The starting design is a 64-residue helical minibinder: VYDLLKSYGYLADMTEEQQQEILRHFEEWLKKNNYTIEKLDDDDGFKSRDIIQDFLDDYKDDNN

It sits against its target, uroporphyrinogen-III synthase from Staphylococcus rostri, or possibly one domain of it: MKPTVIMTQTLAYQHEQVNVCHMPLLSTVACSFDPKVLEIEYDWLIFSSQNAVAYFMKYFGQVRVKHIAAIGKKTQEYCEEQGIAVDFVPDDFSQEGFLAQFEADAHAAILLPSSAQARPKLATELGQRGYKVTKVDLYDIEANEAVVDQVYAMLVNQQADAITFASSSAVRALYDRHPNIDFDGLYVIGVPTQKTLSRYGYQGIVAESQTLDAMIDKILEKGF

All structures and outcomes here are computed predictions, unverified by measurement.

The binder's first helix lies against target Arg119 and its neighbours, and the second against target Pro192. Binder Asp44, in a loop, hydrogen-bonds to target Ser49, Asn51 and Tyr139. On the binder's third helix, Phe46 nestles beside target Tyr139 and Ile141, while a row of aspartates faces target Arg172, Lys195 and Arg199. Each candidate makes replacements in the template, the best binder so far, and is compared with it.

Might leucine 4 to isoleucine, aspartate 44 to glutamate and aspartate 58 to asparagine weaken binding?

Prediction: Yes, far poorer binding is expected, with no reliable pose. Lengthening binder Asp44 may strain its hydrogen bonds, and neutral Asn58 cannot keep the salt bridge to target Lys195, but the effects cannot be separated.

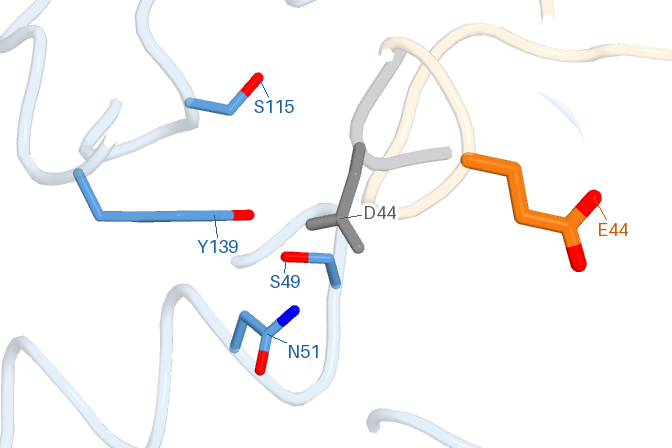
Aspartate 44 (gray) to glutamate (orange), overlaid on the template's pose, with target Ser49, Asn51 and Tyr139 (blue). Each close-up shows one of several predicted models, with close polar atoms joined by dashes; the description keeps to bonds found in a majority of the models.

Are asparagine 33 to methionine, aspartate 50 to tyrosine and aspartate 58 to glutamate bad news for binding?

Prediction: Yes, binding should suffer greatly, and the binder's placement becomes uncertain. Its Asp50 hydrogen-bonds to target Ser168 and Ser169 and pairs with Arg172, a polar site that bulky, uncharged tyrosine may suit poorly.

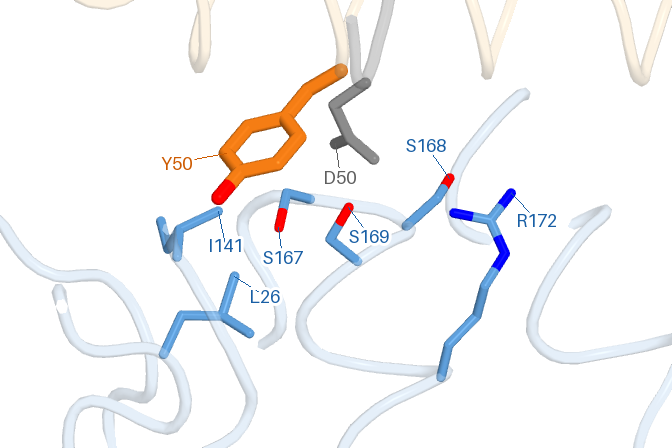
Aspartate 50 to tyrosine, with target Ser168, Ser169 and Arg172.

Does arginine 49 to lysine compromise binding?

Prediction: No, binding should be about the same, and the template stays. Both long, positive side chains rest against target Gln117 from the third helix, although some contacts elsewhere lapse.

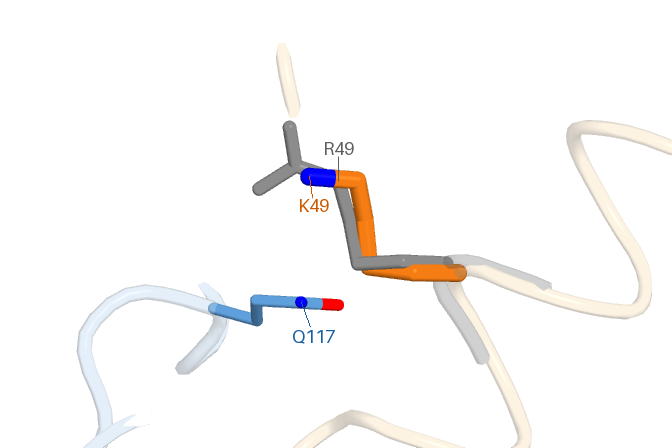
Arginine 49 to lysine, with target Gln117.

Might aspartate 44 to glutamate, arginine 49 to phenylalanine and aspartate 50 to proline give poorer binding?

Prediction: Yes, poorer binding is expected. Binder Glu44 keeps hydrogen bonds to target Asn51 and Tyr139, and Phe49 still meets target Gln117. Proline is a plausible cause, since it gives up Asp50's hydrogen bonds and salt bridge.

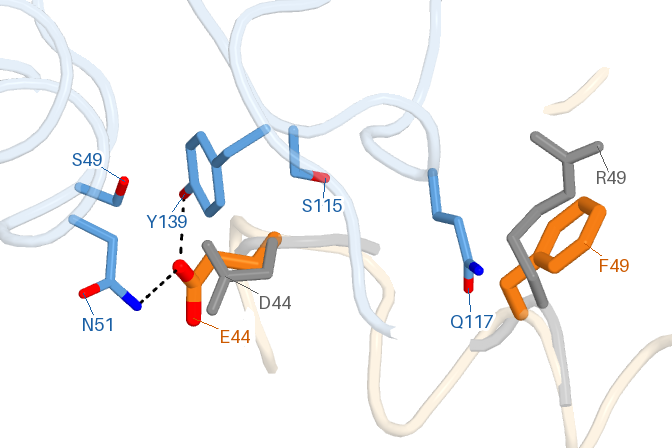
Aspartate 44 to glutamate and arginine 49 to phenylalanine, with target Asn51, Gln117 and Tyr139.

Are tryptophan 29 to isoleucine, arginine 49 to lysine and aspartate 50 to serine bad news?

Prediction: Yes, modelled binding suffers badly, and no dependable pose emerges. Lysine alone is tolerated, so suspicion falls on losing the ring against target Pro192, the charge facing target Arg172, or both.

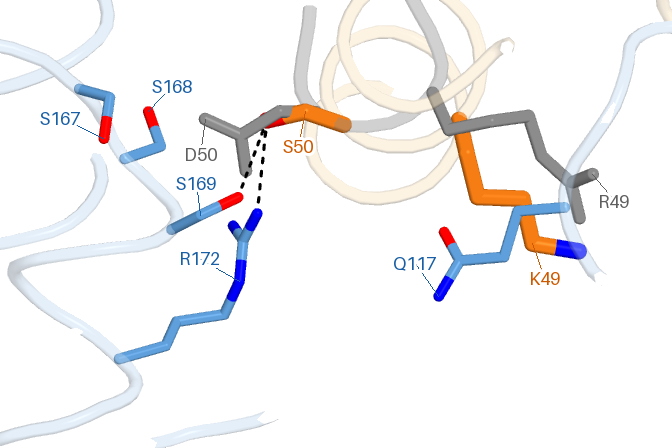
Aspartate 50 to serine and arginine 49 to lysine, with target Gln117, Ser169 and Arg172.

Do serine 7 to isoleucine, aspartate 44 to methionine and arginine 49 to methionine compromise binding?

Prediction: Yes, binding is expected to be severely compromised, with the pose unresolved. Methionine's side chain cannot reproduce binder Asp44's hydrogen bonds, which may contribute.

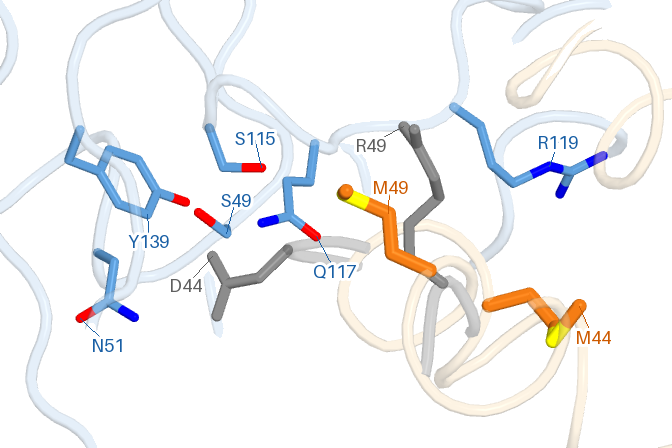
Aspartate 44 and arginine 49 to methionine, overlaid on the template's pose, with target Asn51, Gln117 and Tyr139.

Might alanine 12 to lysine, asparagine 33 to tyrosine and aspartate 43 to leucine weaken binding?

Prediction: No; this candidate should bind better, and it becomes the template. On the second helix, Tyr33 keeps asparagine's contacts with target Pro192 and Gln210 and adds Val191. In the loop, Leu43 lies against target Ile71 and Gln95, whereas aspartate only grazes the surface. Added nonpolar contact probably helps, though no replacement is isolated. Binder Lys12 makes no lasting contact.

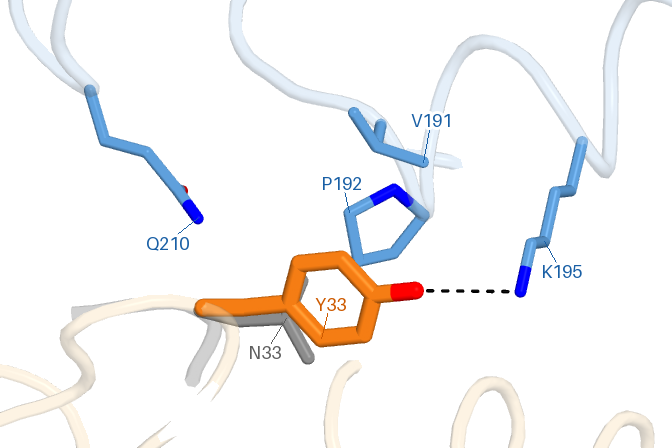
Asparagine 33 to tyrosine, with target Val191, Pro192 and Gln210.

Are leucine 4 to valine, aspartate 44 to leucine and aspartate 54 to glutamate bad news?

Prediction: Yes, computed binding falls sharply, with no trustworthy placement. Leucine resembles binder Asp44 in size but offers no hydrogen-bonding partner to target Ser49, Asn51 or Tyr139, probably part of the cost.

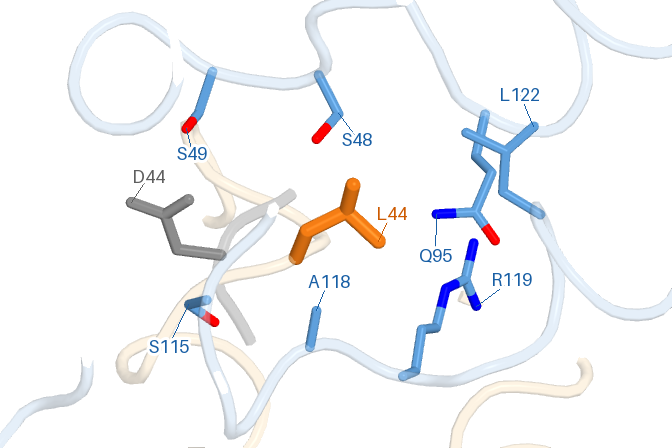
Aspartate 44 to leucine, with target Ser49, Ser115 and Ala118.

Does aspartate 54 to glutamate alone compromise binding?

Prediction: Yes, modelled binding is compromised. Either third-helix residue hydrogen-bonds to target Ser168 and touches Pro192. However, binder Asp57 loses its salt bridge to target Arg199, and binder Tyr35 leaves target Gln210. The extra length may shift the interface, outweighing new contacts from binder Tyr8.

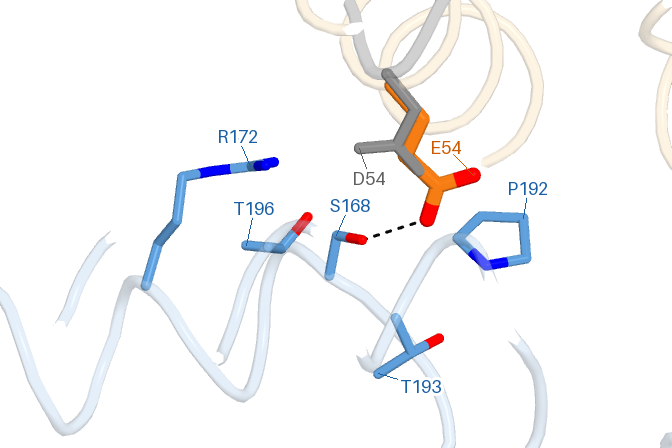
Aspartate 54 to glutamate, with target Ser168, Arg172 and Pro192.

Might tyrosine 33 to asparagine, leucine 43 to aspartate and phenylalanine 46 to leucine give poorer binding?

Prediction: Yes, much poorer binding is expected. The reversions surrender contacts with target Val191, Ile71 and Gln95. Binder Leu46 reaches only target Leu26 and Ile141, suggesting that it cannot replace the ring's broad surface.

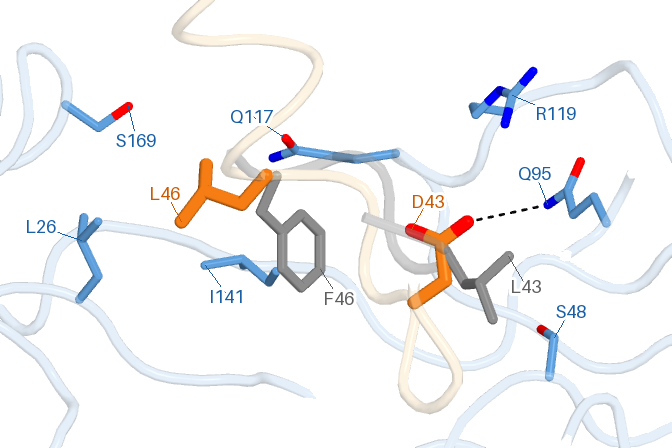
Phenylalanine 46 to leucine and leucine 43 to aspartate, with target Leu26, Ser48 and Ile141.

Are leucine 4 to alanine, aspartate 54 to tryptophan and aspartate 58 to glutamate bad news?

Prediction: Yes, binding should suffer heavily, and the pose is uncertain. Alanine offers target Arg119 less surface, and tryptophan may crowd target Ser168 and Pro192, but no contacts confirm this.

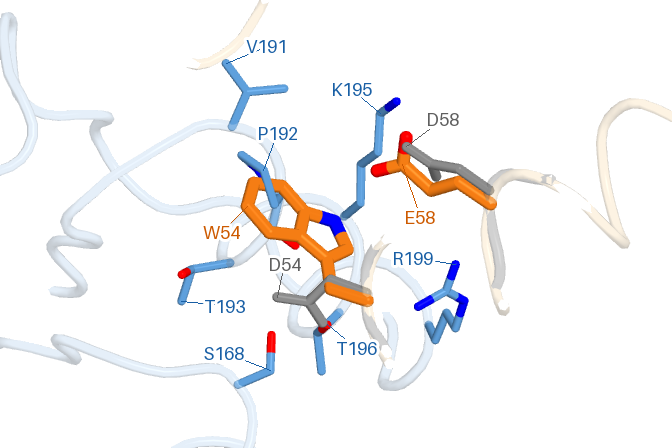
Aspartate 54 to tryptophan and aspartate 58 to glutamate, overlaid on the template's pose, with target Ser168, Pro192 and Lys195.

Do tyrosine 33 to valine, leucine 43 to alanine and phenylalanine 46 to alanine compromise binding?

Prediction: Yes, computed binding is greatly compromised. Binder Val33 misses target Val191, Ala43 trades target Ile71 and Gln95 for Ser49, and Ala46 merely brushes target Gln117. Smaller side chains probably leave these surfaces underfilled.

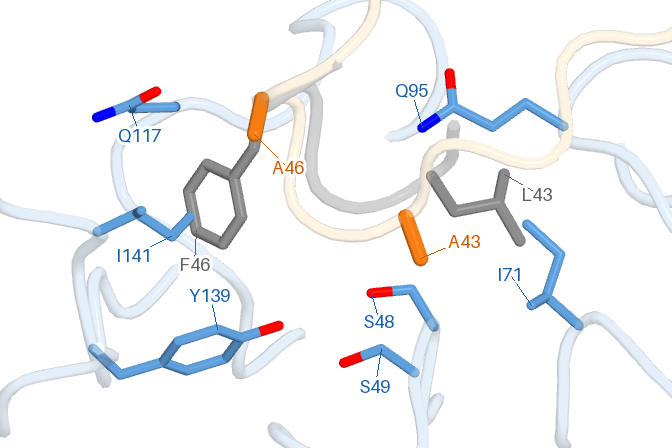
Phenylalanine 46 and leucine 43 to alanine, with target Ile71, Gln117 and Tyr139.

Might lysine 39 to methionine weaken binding?

Prediction: No; this candidate should bind better, and it becomes the template. Lysine in this loop hardly reaches target Gln210, whereas methionine settles against it. An uncharged, flexible chain is plausibly easier to bury there.

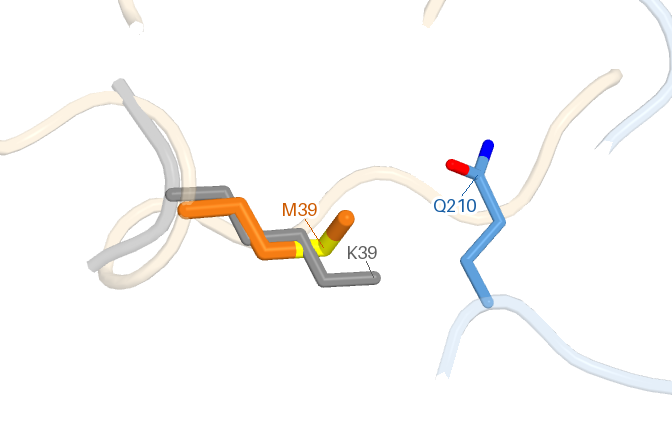
Lysine 39 to methionine, with target Gln210.

Are leucine 4 to tyrosine, aspartate 44 to serine and arginine 49 to glycine bad news?

Prediction: Yes, modelled binding drops steeply, without a settled pose. Serine may be too short for binder Asp44's hydrogen bonds, while glycine removes the side chain that holds target Gln117 and may loosen the helix.

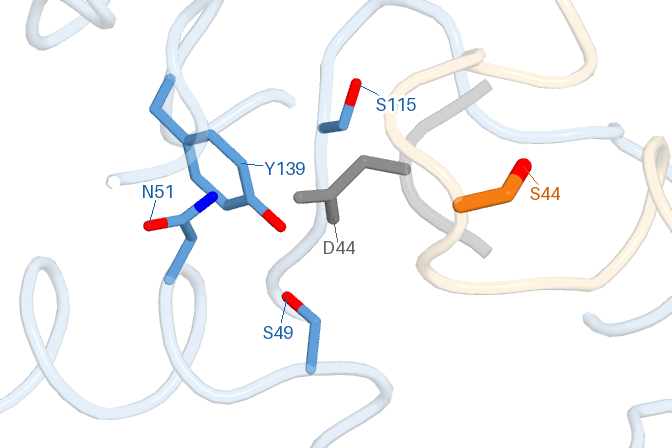
Aspartate 44 to serine, overlaid on the template's pose, with target Ser49, Asn51 and Tyr139.

Do tyrosine 8 to lysine, aspartate 44 to tyrosine and aspartate 61 to histidine compromise binding?

Prediction: Yes, a large loss is expected, and the binder cannot be placed reliably. Lysine may repel target Arg119, tyrosine may overfill binder Asp44's site, and histidine forfeits the salt bridge to target Arg199.

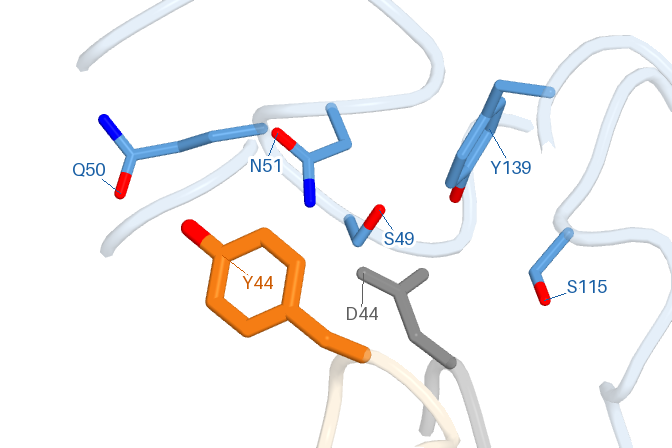
Aspartate 44 to tyrosine, overlaid on the template's pose, with target Ser49, Asn51 and Tyr139.

Might methionine 39 to aspartate, phenylalanine 46 to isoleucine and aspartate 58 to glutamate give poorer binding?

Prediction: Yes, far poorer binding is expected. Binder Asp39 lets go of target Gln210, and of the ring's partners Ile46 retains only target Ile141. Binder Glu58 still pairs with target Lys195, so lost packing seems the likelier cause.

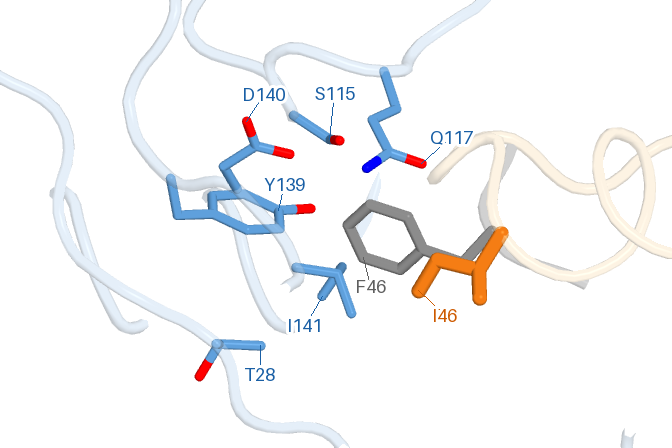
Phenylalanine 46 to isoleucine, with target Thr28, Tyr139 and Ile141.

Are serine 7 to lysine, phenylalanine 46 to serine and aspartate 50 to serine bad news?

Prediction: Yes, binding should suffer greatly. Binder Ser46 touches only target Ile141, and Ser50 still makes hydrogen bonds but loses the salt bridge to target Arg172. New hydrogen bonds from binder Lys7 to the target backbone apparently cannot compensate.

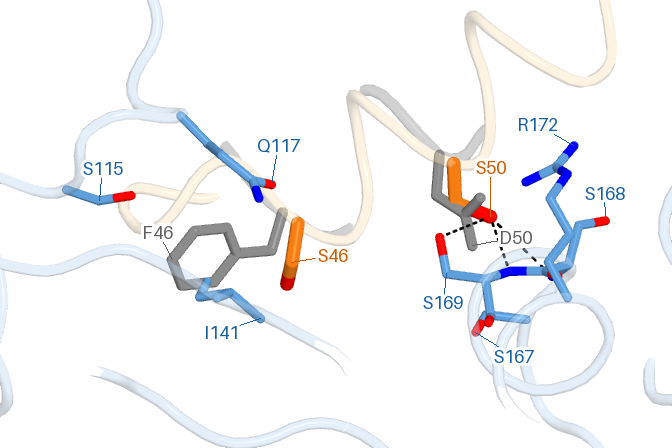
Phenylalanine 46 and aspartate 50 to serine, with target Ile141, Ser169 and Arg172.

The best design carries alanine 12 to lysine, asparagine 33 to tyrosine, lysine 39 to methionine and aspartate 43 to leucine. It has a confidently modelled interface and is predicted to bind better than the start: VYDLLKSYGYLKDMTEEQQQEILRHFEEWLKKYNYTIEMLDDLDGFKSRDIIQDFLDDYKDDNN

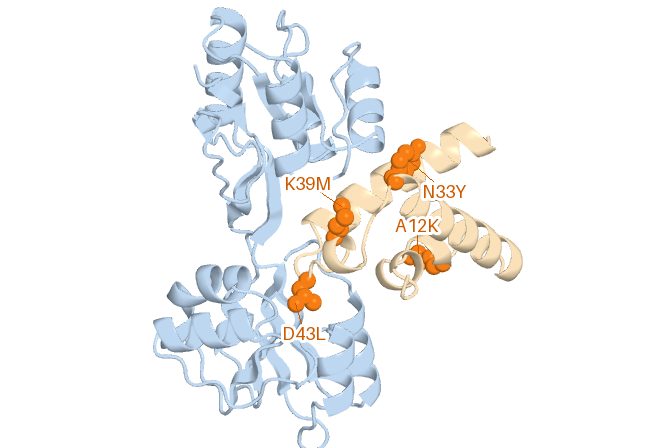
The final complex, target pale blue and binder pale orange, with side chains that differ from the start as orange spheres.

The predictions favor a binder with a short acid at 44 for target Ser49, Asn51 and Tyr139, phenylalanine at 46 for the surface around target Ile141, and aspartate at 50 for target Ser169 and Arg172. Every candidate altering these positions fares worse, though always alongside other replacements. Around them, the predictions favor methionine at 39 against target Gln210 and, on joint evidence, tyrosine at 33 and leucine at 43 against target Val191 and Ile71. Position 49 accepts arginine or lysine, and the acids at 57, 58 and 61 complement target Lys195 and Arg199. The changes to avoid appear to be removing binder Phe46's ring, stripping the charge from Asp44 or Asp50, and lengthening Asp54.